# Side-chain changes in a minibinder against a Phocaeicola CHC2 zinc finger protein

The target was a CHC2 zinc finger domain-containing protein from Phocaeicola, possibly a single domain of a longer chain.

Target sequence: MTIDEIKSVSIYQWMQENNYGSGTKRGKNVFYNSPLRSESDPSFVVNTKDNLWHDFGSRDGGNLINLVEKLNPSWSEHQVLSYLENQIREKNLQFNEDYNARIKEEEEEKQQWLEGKCAEREEQLNQEAHCLLQGLHTPEGCSIQSEHLPFHDKCKEE

The site spanned several strands and their adjoining loops, mixing aromatic, polar and charged side chains. The binder was a helical miniprotein of 63 residues.

Starting design: SSEKDEIRRLARELKRRGLFPYYSDEQMVMQFIDDGDPDRRLSDAIDELRDLLAMDDRERRAQ

This is the structural model for those sequences.
């Protein structure tokens, strides 16, 4: 599995399958007694929409990989990842669909932004070419910089 | 809208405390105003925010 796939595994389900119980659900947040320290009152929060945890006592937070690292501070990154891959298979842990949907939306927004920048750059280059042909009659009316003319690099690679 | 204003106030205070460094101010507010659950009321979000702030207060006093 990739690191990104492991990060997408539901922390909420991981907590249940590792005997931390079902917690106390408040909207998208689930409250637990901290798995990182001994306490009688809840101070650990799992956000099920963003697939992140926060510990109010230790003031730490992160993804599922960070949680396992904190629980096992003597483990290497490879040991943490191998442990999680085995647990995901053994316990049939599922991906967090809200997190995956948000990640997919963010990638689509980045792609749309890049396509928009390419369209803006092409329009700018067309206008600058037009200014070169006509706008040299008014110095303030045309400001063409050479670094703008040869820039099809990122748009072409997609 | 007074409930939304209270949510903004409480969420921004919670974020100002440094507990949720991954969220922008707007993201911090929006997770409580619109979390995608049609059964969740704004008053429930306010209660949650107050409990989170009380939790942080308790942990700071214990230190």
């Amino acid at each position: 599995m990739t690191i990104d796939e492991i990060k997408s595994v539901s922390i909420y389900q991981w907590m249940q399958e590792n005997n931390y119980g079902s917690g106390t659900k408040r909207g998208k947040n689930v409250f637990y007694n901290s798995p990182l320290r001994s306490e009688s009152d809840p101070s650990f929060v799992v956000n099920t929409k963003d697939n992140l945890w926060h510990d109010f006592g230790s003031r730490d937070g992160g993804n599922l990989i960070n949680l396992v690292e904190k629980l096992n501070p003597s483990w290497s990154e490879h040991q943490v990842l191998s442990y999680l891959e085995n647990q995901i298979r053994e316990k049939n842990l599922q991906f967090n669909e809200d997190y995956n949907a948000r990640i997919k939306e963010e990638e689509e927004e980045k792609q749309q932004w890049l396509e928009g920048k390419c369209a803006e750059r092409e329009e700018q280059l067309n206008q600058e070419a037009h200014c070169l042909l006509q706008g040299l009659h008014t110095p303030e009316g045309c400001s063409i910089q050479s670094e703008h003319l040869p820039f099809h690099d990122k748009c072409k690679e997609e | 809208s007074s409930e939304k204003d209270e949510i903004r106030r409480l969420a921004r205070e919670l974020k100002r405390r440094g507990l949720f460094p991954y969220y922008s101010d707007e993201q911090m507010v929006m997770q409580f105003i619109d979390d995608g659950d049609p059964d969740r009321r704004l008053s429930d979000a306010i209660d949650e925010l107050r409990d989170l702030l009380a939790m942080d207060d308790r942990e700071r006093r214990a230190q």

All structures and outcomes here came from computation, and no affinity was measured. Each variant carried one mutation and was compared with the working design, the best found up to that point.

## Q31N

Q31N, in the binder's second helix, was predicted to weaken binding. Gln31 had hydrogen-bonded to the target's Asn47. Asparagine offers the same amide on a shorter side chain and may have fallen short, but the variant could not be placed reliably on the target.

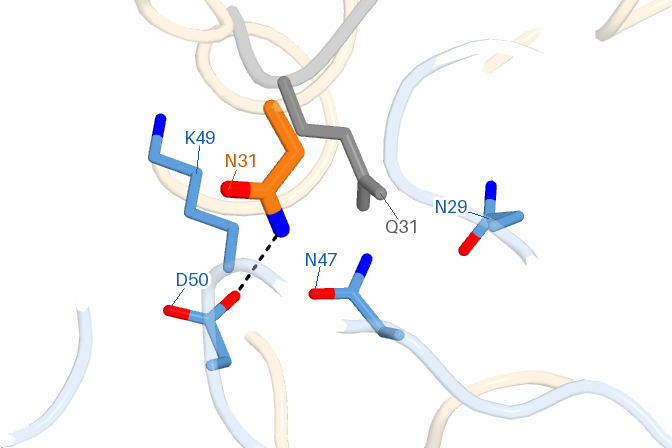
Q31N near target Asn47 and Asp50, with the old side chain gray, the new one orange and target residues blue. Dashes in these pictures mark polar contacts in a single prediction; the text counts only contacts that most of the models share.

## D51W

D51W, in the third helix, ranked lower. Asp51 had formed a salt bridge with the target's Arg26, which a bulky, neutral tryptophan cannot reproduce. The modelled arrangement was too uncertain to confirm that explanation.

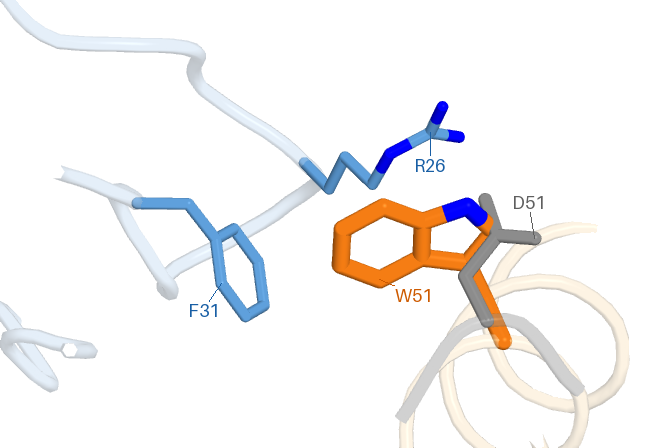
D51W beside target Arg26 and Phe31.

## R58F

The predicted effect of R58F, also in the third helix, was strongly negative. Arg58 had rested against the target's Asp41, formed a salt bridge with it and hydrogen-bonded to the Pro42 backbone. A rigid aromatic ring may have fitted poorly beside this acidic loop, although no dependable geometry emerged.

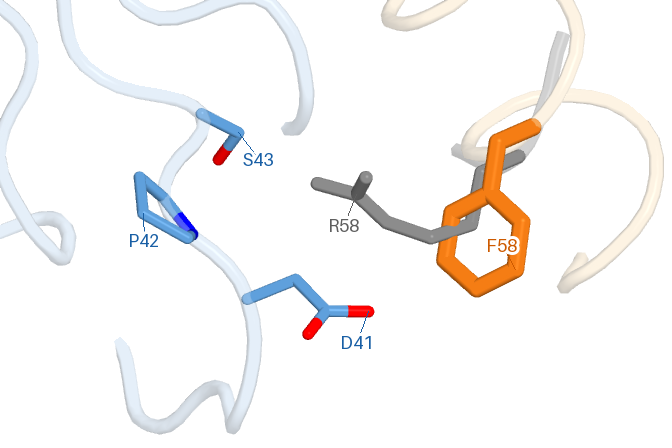
R58F with target Asp41, Pro42 and Ser43.

## R40T

R40T, in a binder loop, was expected to hurt. Arg40 had hydrogen-bonded to the backbone of the target's Arg26 and lain against Gly27. Threonine probably lacked the reach for this, but how the variant would sit was unclear.

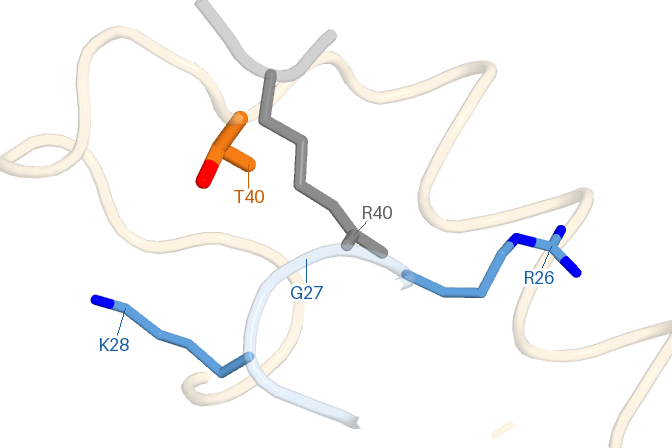
R40T near target Arg26, Gly27 and Lys28, with the variant overlaid on the earlier design's pose.

## E59R

Reversing a charge in the third helix with E59R gave a lower-ranking variant. Glu59 had formed a salt bridge with the target's Arg37 and touched Ser43, Phe56 and Gly57, while lying near the like-charged Glu39. The new placement was uncertain, but losing the attraction to Arg37 plausibly outweighed any relief near Glu39.

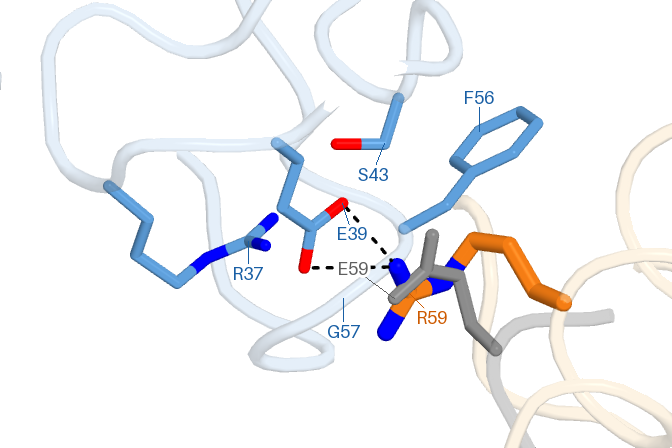
E59R among target Arg37, Glu39, Ser43, Phe56 and Gly57.

## F20N

F20N, in the loop after the first helix, had a negative predicted effect. Phe20 had packed against the target's His54 and Phe56, a ring-rich surface that a small polar amide would probably cover poorly. This variant also gave no trustworthy arrangement, and the starting sequence remained the working design.

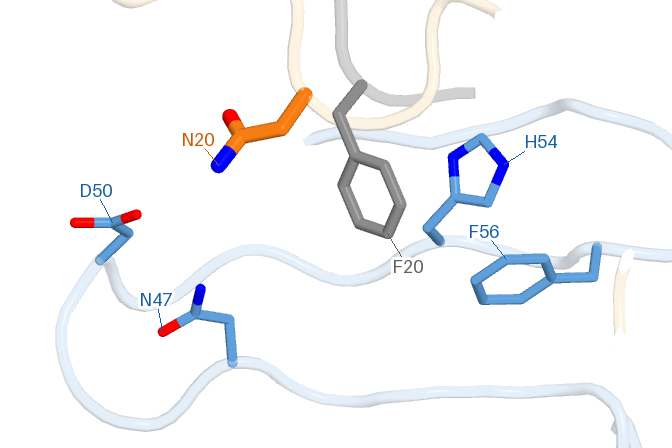
F20N beside target His54 and Phe56.

## L19D

L19D, in the same loop, was predicted to strengthen binding greatly and was carried forward. Leu19 had touched the target's Phe56 and Arg59 and hydrogen-bonded to His54 through its own backbone. Asp19 still engaged these residues, adding packing on His54 and a salt bridge with Arg59.

Elsewhere, binder Phe20 reached target Val45, and new hydrogen bonds linked binder Asp35 to target Lys49 and binder Arg60 to target Phe56. Binder Arg40 and Glu48 lost some packing. The gain may therefore have reflected a broader resettling of the interface.

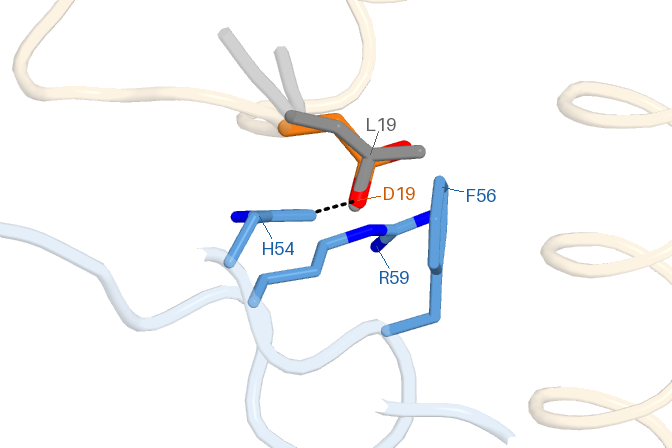
L19D with target His54, Phe56 and Arg59.

## E59I

E59I ranked below the new working design. Isoleucine still packed on the target's Ser43 and Phe56 but lost the Arg37 salt bridge and the Gly57 contact, and several contacts elsewhere lapsed. Together with E59R, this suggested that the acid was worth keeping despite the target's nearby Glu39.

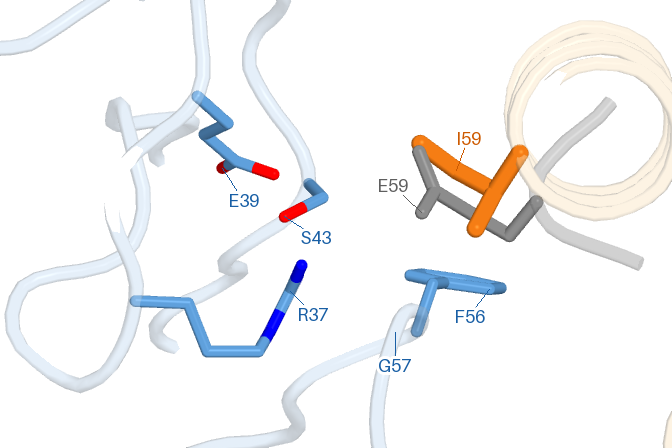
E59I near target Arg37, Ser43, Phe56 and Gly57.

## D19N

D19N was expected to help, and the variant became the working design. Asn19 retained the hydrogen bond to the target's His54 and the packing on His54, Phe56 and Arg59, but gave up the Arg59 salt bridge. Binder Arg58 also lost its salt bridge to target Asp41, and binder Phe20 left target Val45. These losses did not explain the improvement, though position 19 evidently needed no charge.

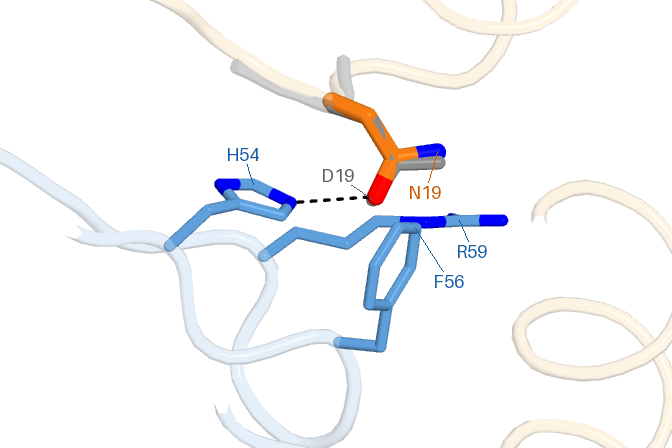
D19N beside target His54, Phe56 and Arg59.

## L52M

The predicted effect of L52M, in the third helix, was positive, and the mutation was kept. Like leucine, methionine packed on the target's Phe31 and Phe56, and its flexible chain may have fitted those rings better. Binder Phe20 regained target Val45 and binder Arg40 engaged target Arg26 and Gly27, while binder Met55 and Asp56 lost some packing.

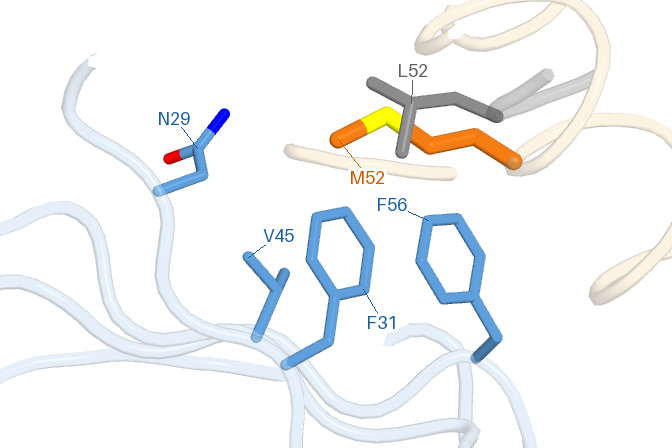
L52M with target Phe31, Val45 and Phe56.

## E48Y

E48Y, earlier in that helix, was predicted to weaken binding. Glu48 had lain against the target's Arg26, Asn29 and Phe31 and hydrogen-bonded to Asn29. Tyrosine touched only Arg26, and binder Arg40 lost its hold on target Arg26 and Gly27. The ring seemed a poor substitute for the slimmer carboxylate.

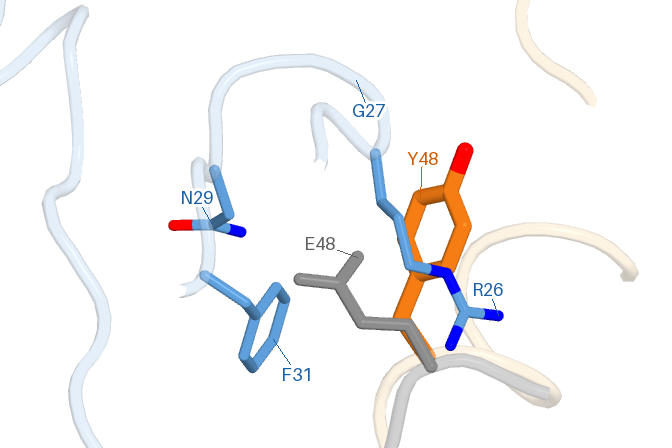
E48Y among target Arg26, Gly27, Asn29 and Phe31.

## M52Y

M52Y ranked lower. Tyrosine kept the packing on the target's Phe31 and Phe56 and added a hydrogen bond to Asn29. Binder Tyr22 and Asp35 also gained contacts, but binder Phe20 left target Val45, and binder Arg40 exchanged its contacts for proximity to the target's like-charged Lys28. The larger ring may have shifted the surrounding interface.

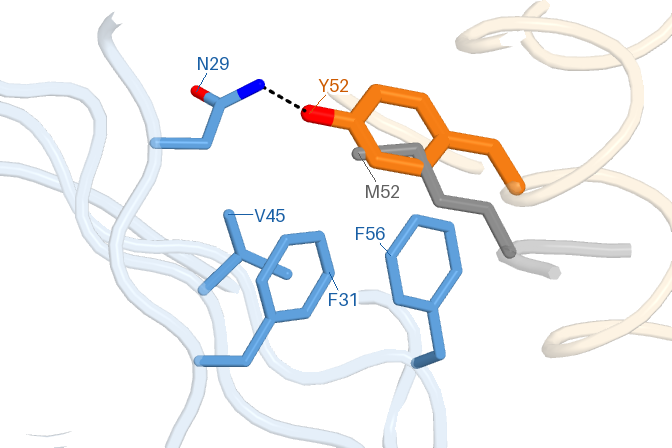
M52Y near target Asn29, Phe31 and Phe56.

## N19L

Restoring leucine with N19L left predicted binding about the same, so Asn19 stayed. Leucine packed on the target's His54, Phe56 and Arg59 without the His54 hydrogen bond. Binder Tyr22 reached target Trp53, and binder Arg58 regained its salt bridge to target Asp41. Given the earlier gains at position 19, the advantage of a polar residue apparently depended on context, which now included Met52.

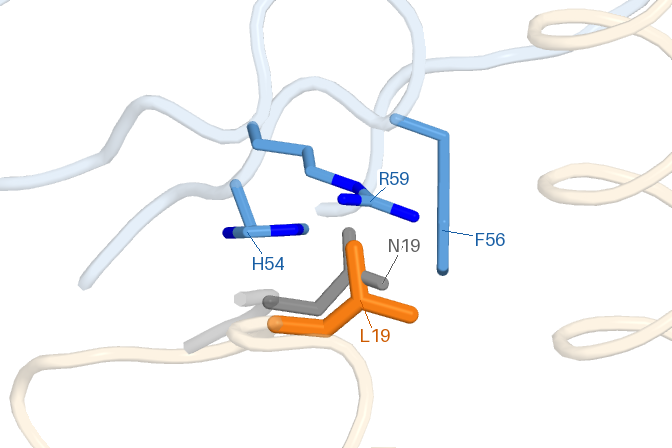
N19L against target His54, Phe56 and Arg59.

## R58L

R58L had a neutral predicted effect and was not retained. Leucine still touched the target's Asp41 but lost the hydrogen bond to the Pro42 backbone. Arginine was thus dispensable in this working design, where it formed no salt bridge. The R58F penalty may have reflected ring shape or the different background.

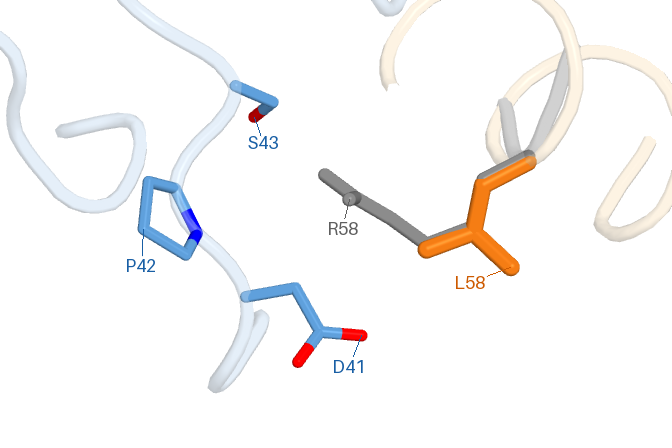
R58L beside target Asp41, Pro42 and Ser43.

## R17K

R17K, in the first helix, ranked about level, and arginine was kept. The backbone of Arg17 had hydrogen-bonded to the target's Arg59, which Lys17 only grazed. Binder Asn19 also lost contact with that arginine, and binder Arg60 lost its hydrogen bonds to the backbone of target Phe56 and Gly57. These contacts seemed to contribute little.

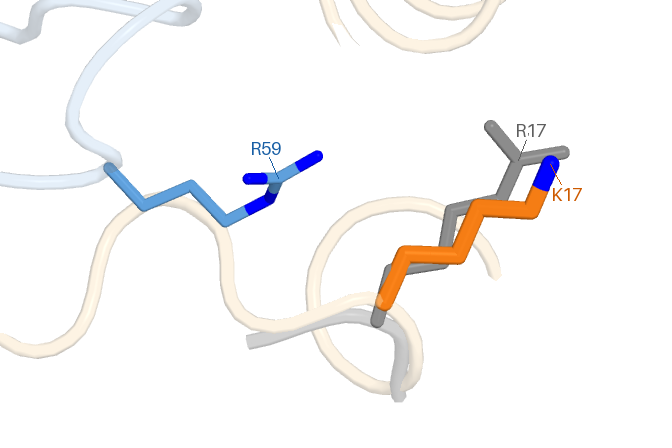
R17K next to target Arg59.

## R58M

R58M made no appreciable difference to predicted binding and was set aside. Methionine made only marginal contact with the target's Asp41 and lacked arginine's hydrogen bond to Pro42. As with leucine, the position tolerated a neutral, non-aromatic side chain.

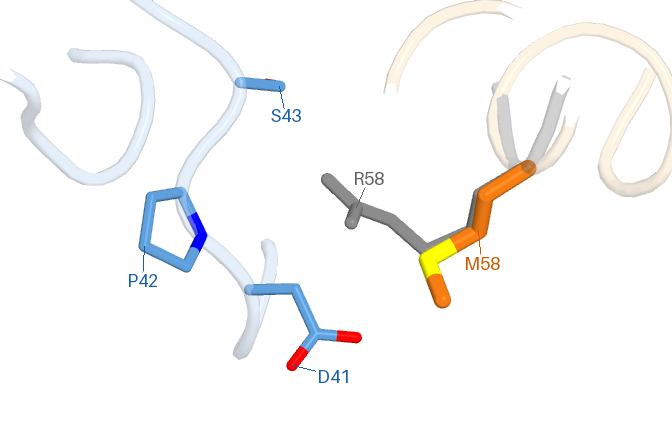
R58M with target Asp41, Pro42 and Ser43.

## The best design

The best design carried L19N, reached by way of aspartate, and L52M. It ranked far higher than the starting design, and its interface was modelled with confidence.

Final design: SSEKDEIRRLARELKRRGNFPYYSDEQMVMQFIDDGDPDRRLSDAIDELRDMLAMDDRERRAQ

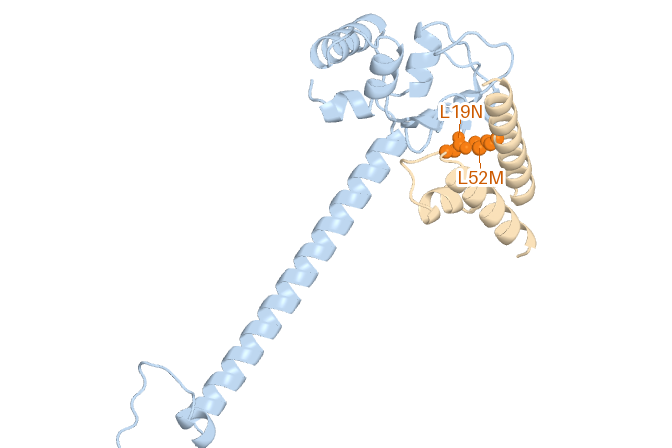
The final complex, with the target pale blue, the binder pale orange and the side chains that differ from the start as orange spheres.

## What the predictions favored

The predictions favored nonpolar cover for the target's Phe31, His54 and Phe56. Binder Phe20 and Met52 supplied it, alongside the untested Met55. Methionine at position 52 ranked above leucine and tyrosine. At binder position 19, asparagine was favored over aspartate, although leucine matched it once Met52 was present.

Around this patch, the predictions favored acids at binder positions 48, 51 and 59, facing target Asn29, Arg26 and Arg37, respectively. They also favored long hydrogen-bonding side chains: binder Gln31 for target Asn47, and binder Arg40 for the backbone of target Arg26. Binder position 17 tolerated lysine, and position 58 tolerated leucine or methionine in the final background.

The changes to avoid were aromatic rings at binder positions 48, 51, 52 and 58, shorter side chains at 31 and 40, a small polar residue at 20, and loss of the acid at 59.